# Shaping a minibinder against a Helicobacter methyltransferase

The target is methylated-DNA--[protein]-cysteine S-methyltransferase from Helicobacter, a member of a family of DNA repair proteins. The binding site spans strands near its N-terminus and neighbouring helix and loop segments.

Target sequence: MYYQIFHTLMGDFFALESKGKITILHQNLSLLPPNAKLCTTALLEKCINEVDCYLRGELKEFSLPFALSGSKFEREVYQALLSVRYGKITTYQSLALAINSPHSCRAIGNALAKNPLLLLIPCHRVICKNGKLGGYVLGEEKKRELLELEKNYNLKMSIS

Starting binder, 86 residues: SRRERLRMRVTKLKNELKVTKKAIRDFRRRIRRAERKLAHPKKLSKKELKRLKQELKDLKQNLKDSKEEYKKLKKQLKEAEKKLNQ

Co-folded model of the target and the binder:
Amino acid sequence: MYYQIFHTLMGDFFALESKGKITILHQNLSLLPPNAKLCTTALLEKCINEVDCYLRGELKEFSLPFALSGSKFEREVYQALLSVRYGKITTYQSLALAINSPHSCRAIGNALAKNPLLLLIPCHRVICKNGKLGGYVLGEEKKRELLELEKNYNLKMSIS
Amino acid sequence: SRRERLRMRVTKLKNELKVTKKAIRDFRRRIRRAERKLAHPKKLSKKELKRLKQELKDLKQNLKDSKEEYKKLKKQLKEAEKKLNQ
């Protein structure tokens, strides 16, 4: 397993590669496995570049190989969320229906809080049905910034 | 321009030093936590003790590697700043 730490417009991230796939993209270094080695591989370099381009508004779709982890339920949530494309949003309730678990909104919220692949698994695109943002791993302000970057949040049209 | 590229490299190296220093602090914190658990070995199964010892070894190696990267980045920054001031 290889990792690199890098600076972005949205703060410091690290990325972990295992078996040729990105397995963690996050800001919480406590998630870094203790046996991971500091090394910039070709895949990690590509990941750093794509994250930088995405955050600058120059990339809409990632082309990184990644692997989903977590419980079966968590992986189902993440898989369904991958269908929510750049500039689109969904709700916790719509996501619950998509995985055939209509009463699971709280459990979905918990799964999104455990998202190990920030940006790649677009949990920032999930909002409450009443229009409120809900929680986000990096906080509500950063969630709002990502939605404004993608120009898919109706409540705020202009930042000059 | 060559001078503009040097200024950008200096900024990048300063940022890399900052993130590397943050990693060093985090590894030290995780090492202290693991060492506190190992101070009470009778509360741990044989399997848990072996796992925790291996984890501590890996964290210490990551701390060493991060310190080496920090030193390397400091040297590169010093050289880049020297070129910028020529």

Every structure and binding outcome here is computed, with none measured. Each variant is built on the running best and compared with it. Residues belong to the binder unless marked as the target's.

Initially, helix 1 of the binder lies along target Ile5, His7, Asp12, Leu29 and Leu32. Helix 2 meets the target loop from Pro34 to Leu38.

## Helix 1 from target Leu29 to His7

Is the variant with Lys22 to Gln, Asp26 to Tyr, Asp58 to Asn and Glu69 to Arg a poorer binder than the starting design? Yes, it is predicted to be far poorer. Originally, Lys22 grazes target Asp12 and Leu29, Asp26 rests on target Leu29, Asp58 on target Pro34 and Asn35, and Glu69 on target Leu38. The variant cannot be placed reliably, and with every edit altering a charge, no single cause stands out.

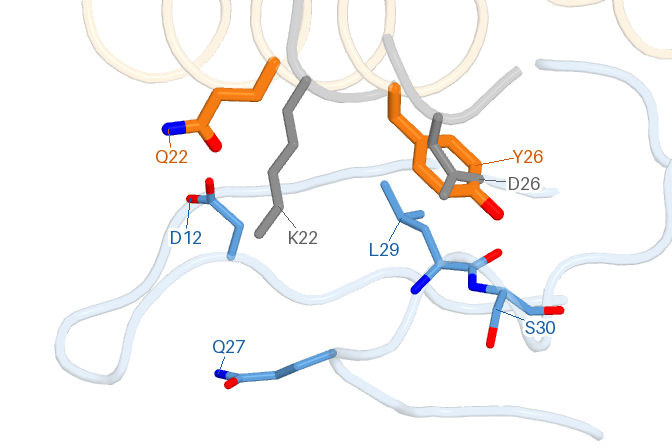
Asp26 to Tyr and Lys22 to Gln near target Asp12, Gln27, Leu29 and Ser30, with old side chains gray, new ones orange and target residues blue. Only one of the repeated predictions is pictured each time, with dashes for its possible hydrogen bonds; only those that persist from model to model count as bonds in the text.

Would Asp26 to His likely compromise the binder's hold on the target? Unlikely; the hold is predicted to tighten greatly. His26 keeps the contact with target Leu29 and adds a hydrogen bond to its backbone, while Arg30 loses its own bond there. A largely neutral ring probably suits a leucine neighbour better than a carboxylate does, and histidine can also donate a hydrogen bond. This variant becomes the running best.

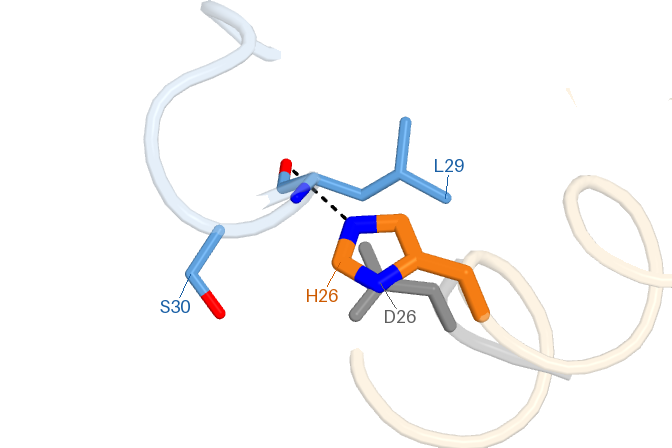
Asp26 to His beside target Leu29 and Ser30.

Does Asn15 to Gly disrupt association with the target? Yes, severely, according to the prediction. Asn15 in helix 1 leans on target His7, whereas glycine makes no lasting contact. Lost contact and glycine's tendency to loosen helices may both matter in this particular sequence. Asn15 stays.

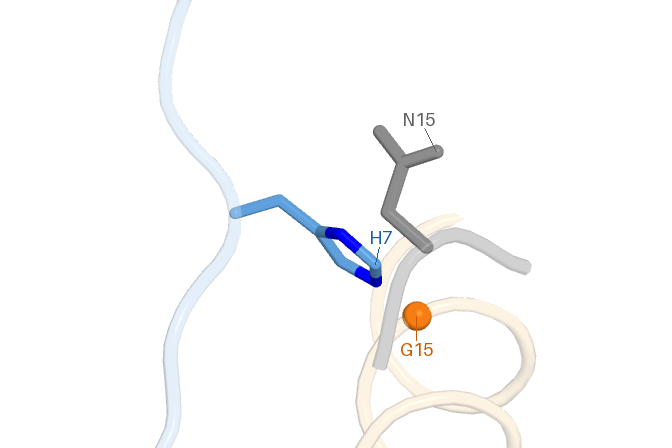
Asn15 to Gly beside target His7.

## The two helices together

What is the binding outcome of Arg30 to Met, Asp58 to Met, Asn62 to Gly and Glu69 to Met? A large predicted reduction. In the running best, Arg30 hydrogen-bonds to the backbone of target Leu32, and Asn62 to that of target Pro34 and Ala36. Neither replacement has a side chain suited to donating such bonds, and the acidic groups at 58 and 69 disappear too. No dependable complex emerges, so the edits are dropped without a clear culprit.

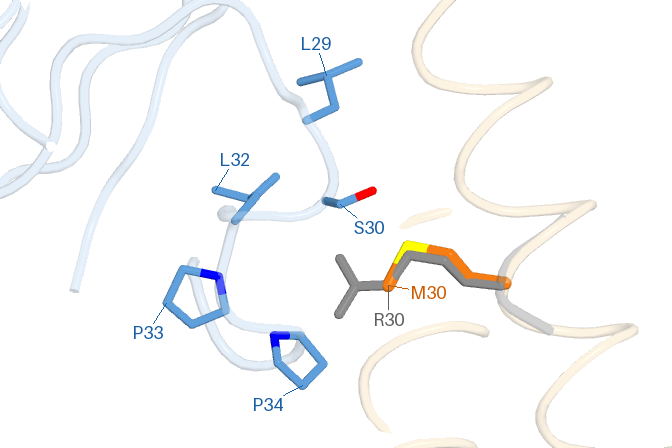
Arg30 to Met, with the variant laid onto the earlier design's pose, near target Leu29, Ser30, Leu32, Pro33 and Pro34.

Is binding preserved, improved or reduced following Lys22 to Asn, Phe27 to Tyr, Glu55 to Asn and Leu59 to Phe? Sharply reduced in the prediction. The salt bridge that Lys22 now makes with target Asp12 becomes a neutral hydrogen bond. Phe27 lies against target Tyr3 and Leu32, whereas tyrosine hydrogen-bonds to target Tyr3 and leaves the leucine. Positions 55 and 59 still meet target Pro34, but His26 and Arg30 lose their bonds to the target backbone. The new polar contacts seem poor compensation, and none of the edits is kept.

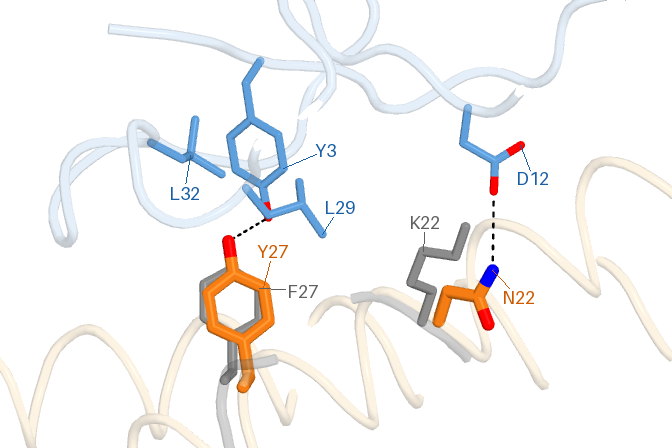
Phe27 to Tyr and Lys22 to Asn among target Tyr3, Asp12, Leu29 and Leu32.

Is complex formation favoured or disfavoured by Asn15 to His, Lys22 to Arg, Glu55 to Phe and Leu59 to Phe? Strongly disfavoured, as computed. The edits enlarge the residues facing target His7, Asp12 and Pro34. Paired phenylalanines might crowd that proline, but the binder's position is too uncertain to tell. The running best stands.

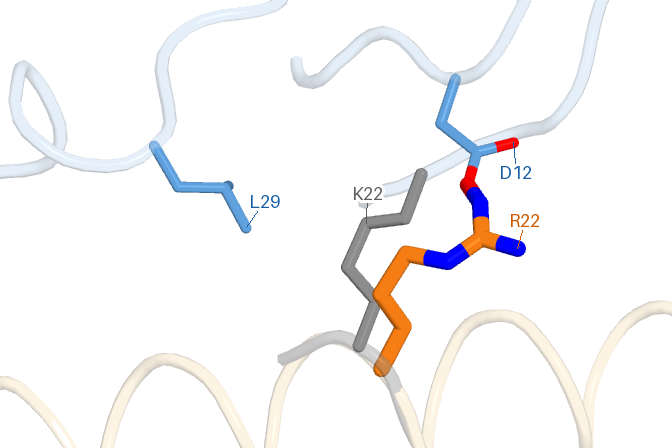
Lys22 to Arg near target Asp12 and Leu29.

## Helix 2 and the target's Pro34 loop

Is the variant with Asn15 to His, Asp58 to His, Asn62 to Tyr and Ser66 to Gly a poorer binder than the running best? Yes, far poorer by prediction. Rings replace the compact residues facing target His7 and the Pro34 loop. Glycine replaces a serine that only brushes target Tyr3 and Leu38. Crowding or a looser helix 2 could be responsible, but there is no trustworthy arrangement to inspect. The variant is set aside.

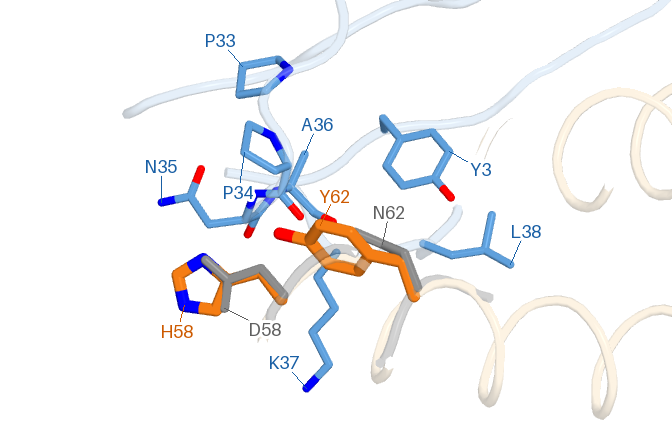
Asn62 to Tyr and Asp58 to His, with the variant laid onto the earlier design's pose, near target Tyr3 and the Pro33 to Leu38 loop.

Would Asn62 to Ile likely compromise the hold? Yes, the modelled hold weakens greatly. Isoleucine gives up the hydrogen bonds to the backbone of target Pro34 and Ala36 and settles against target Tyr3, which Phe27 no longer contacts. Arg30 also takes over from His26 in bonding to target Leu29. In this setting, the new nonpolar contact apparently fails to repay the lost bonds. Asn62 stays.

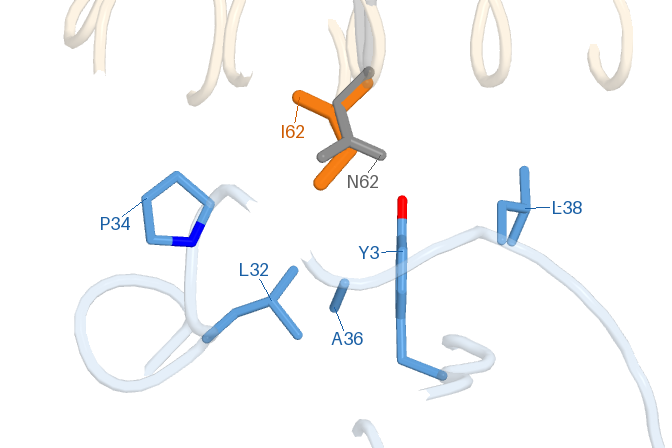
Asn62 to Ile near target Tyr3, Leu32, Pro34, Ala36 and Leu38.

## Around target Asp12 and His7

Does Lys22 to Arg disrupt association? Yes, predicted association is plainly weaker. Arginine retains the salt bridge with target Asp12, adds a hydrogen bond to the backbone of target Gln27 and lies against target Leu29. These extra contacts do not explain the decline. Lys22 stays.

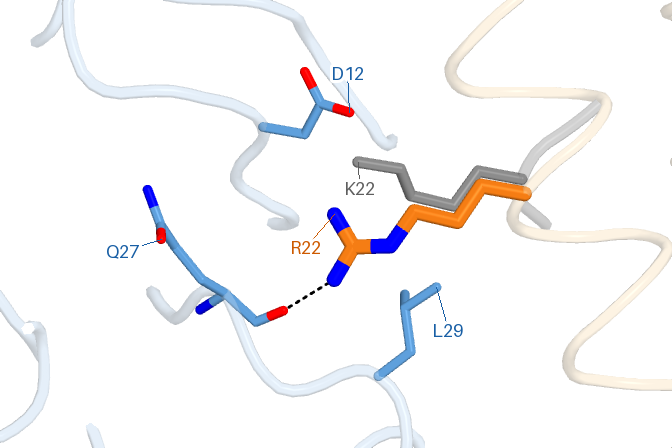
Lys22 to Arg with target Asp12, Gln27 and Leu29.

What is the binding outcome of Asn15 to Gly, Leu17 to Ala, Val19 to Ala and Glu69 to Leu? No meaningful shift is predicted. Gly15 only skims target His7, and position 17 makes no sustained contact either way. Val19 spans target Ile5, His7 and Asp12, while alanine keeps just the aspartate. Leu69 still meets target Leu38, now joined by Asp65, and Asn62 replaces Phe27 against target Tyr3. Gly15, so costly alone, is tolerated here, perhaps because trimming position 19 lets the helix settle differently. The running best is unchanged.

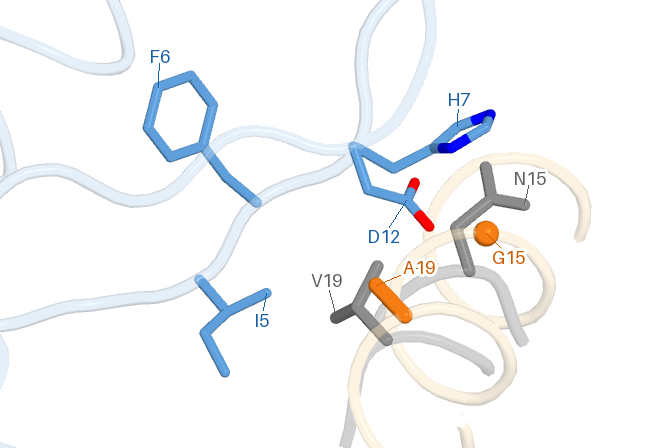
Val19 to Ala and Asn15 to Gly near target Ile5, Phe6, His7 and Asp12.

Is binding preserved, improved or reduced following Asn15 to Gly, Glu16 to Asn, Val19 to Ala and Asn62 to Ile? Plainly improved in the prediction. Gly15 again skims target His7, and Ala19 keeps only target Asp12. Unlike Glu16, which has no stable partner, Asn16 hydrogen-bonds to the backbone of target His7. Ile62 trades asparagine's backbone bonds for nonpolar contact with target Pro34, rather than with target Tyr3 as it did alone.

Elsewhere, Glu69 gains a hydrogen bond to target Gln4, His26 and Arg30 lose their backbone bonds, and Phe27 leaves target Tyr3. This suggests that the binder sits somewhat differently, accommodating edits that are costly alone. No single edit can take the credit, and all four enter the new running best.

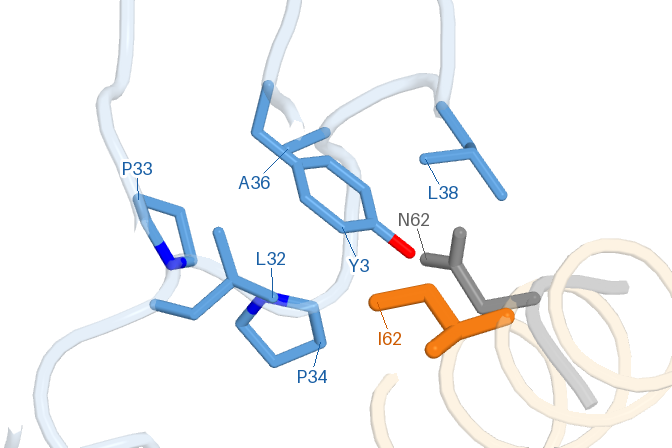
Asn62 to Ile near target Tyr3, Leu32, Pro33, Pro34, Ala36 and Leu38.

## Along target Leu29 to Leu38

Is complex formation favoured or disfavoured by Asp58 to Gln? Neither; predicted formation is essentially unaffected. Glutamine rests against target Pro34 and Asn35 just as aspartate does, suggesting that this helix 2 position needs no negative charge. Asp58 is retained.

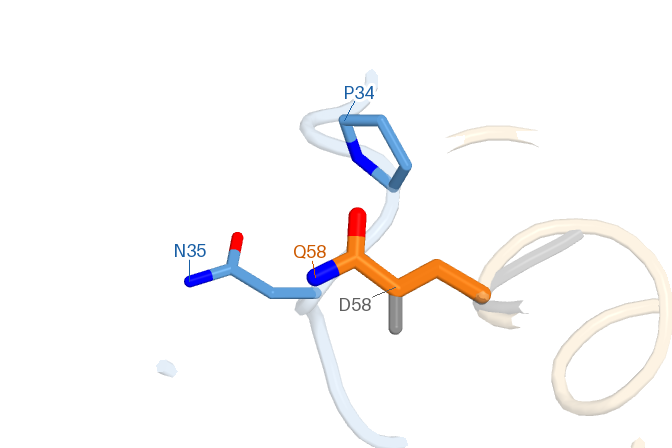
Asp58 to Gln beside target Pro34 and Asn35.

Is the Asp58 to Glu variant a poorer binder than the running best? No, it is predicted to be about equivalent. The longer acid meets the same target residues, Pro34 and Asn35, so a little extra length also seems acceptable. Asp58 again stays.

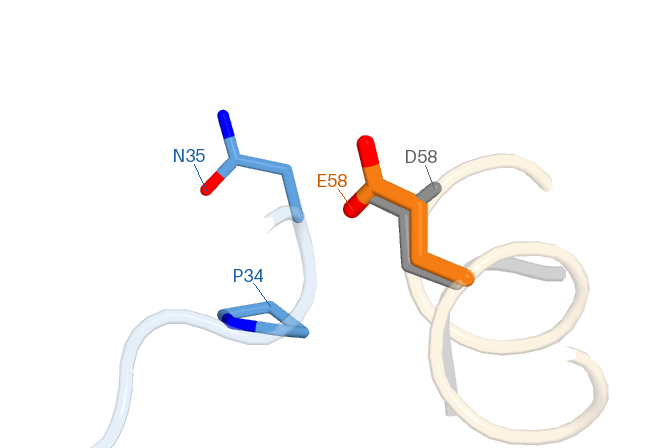
Asp58 to Glu beside target Pro34 and Asn35.

Would Ala23 to Leu, Arg30 to Phe, Asp65 to Pro and Glu69 to Lys likely compromise the hold? Yes, it is expected to weaken drastically. Ala23 sits just within reach of target Ile5 and Leu29, and Arg30 now only grazes target Leu29, Ser30, Leu32 and Pro34. Asp65 and Glu69 both contact target Leu38, with Glu69 also bonding to target Gln4. Proline could kink helix 2, and the charge reversal or added bulk could also hurt. With no credible complex to separate these possibilities, the edits are discarded.

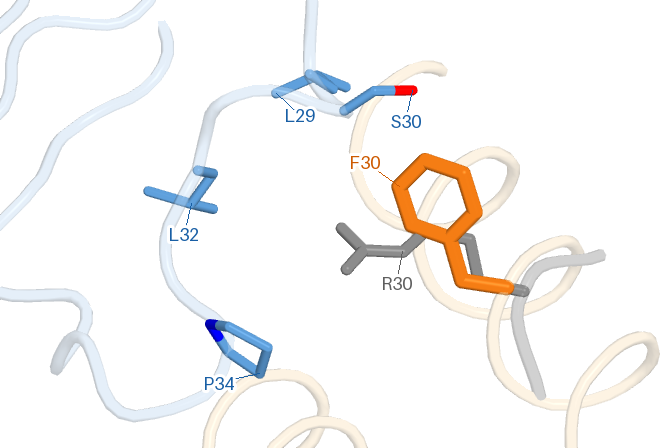
Arg30 to Phe, with the variant laid onto the earlier design's pose, near target Leu29, Ser30, Leu32 and Pro34.

## The early turns of helix 1

Does Gly15 to Tyr disrupt association? Yes, modelled association clearly declines. Tyrosine makes fuller contact with target His7 than glycine does. His26 gains contact with target Ser30 and Arg30 bonds to the backbone of target Leu29 and Leu32, but Glu69 loses its bond to target Gln4. The large ring may push the binder into a less favourable position despite the added contacts. Gly15 stays.

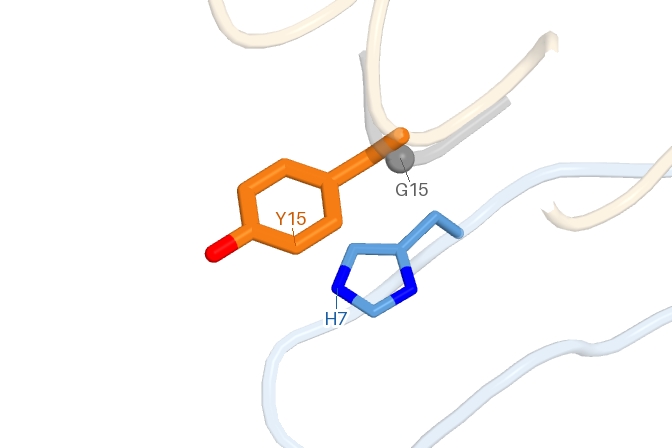
Gly15 to Tyr beside target His7.

What is the binding outcome of Lys12 to Arg, Phe27 to Leu, Glu55 to Asp and Leu59 to Gln? A large computed reduction. In the running best, Lys12 hydrogen-bonds to the backbone of target His7 and forms a salt bridge with target Asp52. Phe27 covers target Leu32, and Leu59 meets target Pro34, which Glu55 hardly reaches. The edits reshape the cation and reduce nonpolar surface, but the binder finds no convincing placement, leaving the cause unresolved. None is kept.

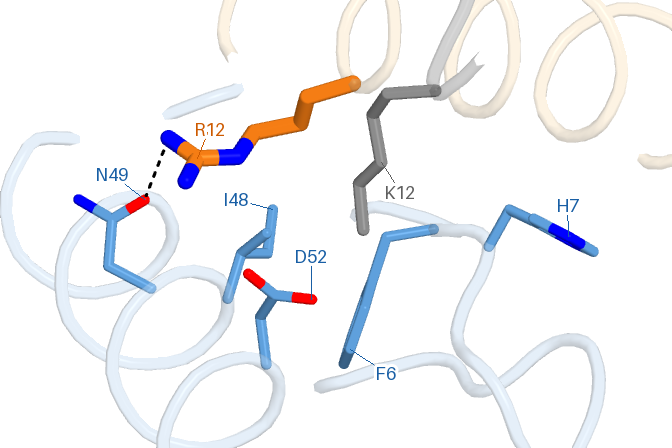
Lys12 to Arg near target Phe6, His7, Ile48, Asn49 and Asp52.

## What this target wants from a binder

The best design overall carries Asn15 to Gly, Glu16 to Asn, Val19 to Ala, Asp26 to His and Asn62 to Ile. It is predicted to bind far better than the start, with a confidently modelled interface.

Final sequence: SRRERLRMRVTKLKGNLKATKKAIRHFRRRIRRAERKLAHPKKLSKKELKRLKQELKDLKQILKDSKEEYKKLKKQLKEAEKKLNQ

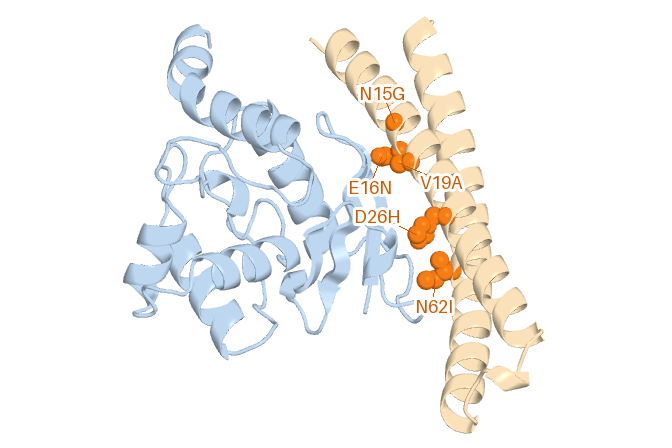
The whole final complex, with the target pale blue, the binder pale orange and side chains that differ from the start shown as orange spheres.

On helix 1, the predictions favour histidine over aspartate at 26, against target Leu29. This is the only gain traced to one edit, although its hydrogen bond is absent from the final design. They also favour lysine over arginine at 22, paired with target Asp12. Lys12 reaches target His7 and Asp52, and Phe27 covers target Leu32, though neither is tested alone.

Near target His7 and Asp12, the favoured arrangement is small residues at 15 and 19, with Asn16 bonding to the target backbone. These come as a set with Ile62.

On helix 2, nonpolar Leu59 and Ile62 meet target Pro34, Asp65 and Glu69 meet target Leu38, and Glu69 bonds to target Gln4. Position 58 accepts aspartate, glutamate or glutamine.

The predictions argue against tyrosine at 15 and against introducing Gly15 or Ile62 alone. Proline within helix 2 and several bulky replacements at once also look risky, although that evidence comes only from combined edits. Additional contacts are no guarantee of better predicted binding, so each side chain is best judged alongside the rest of the interface.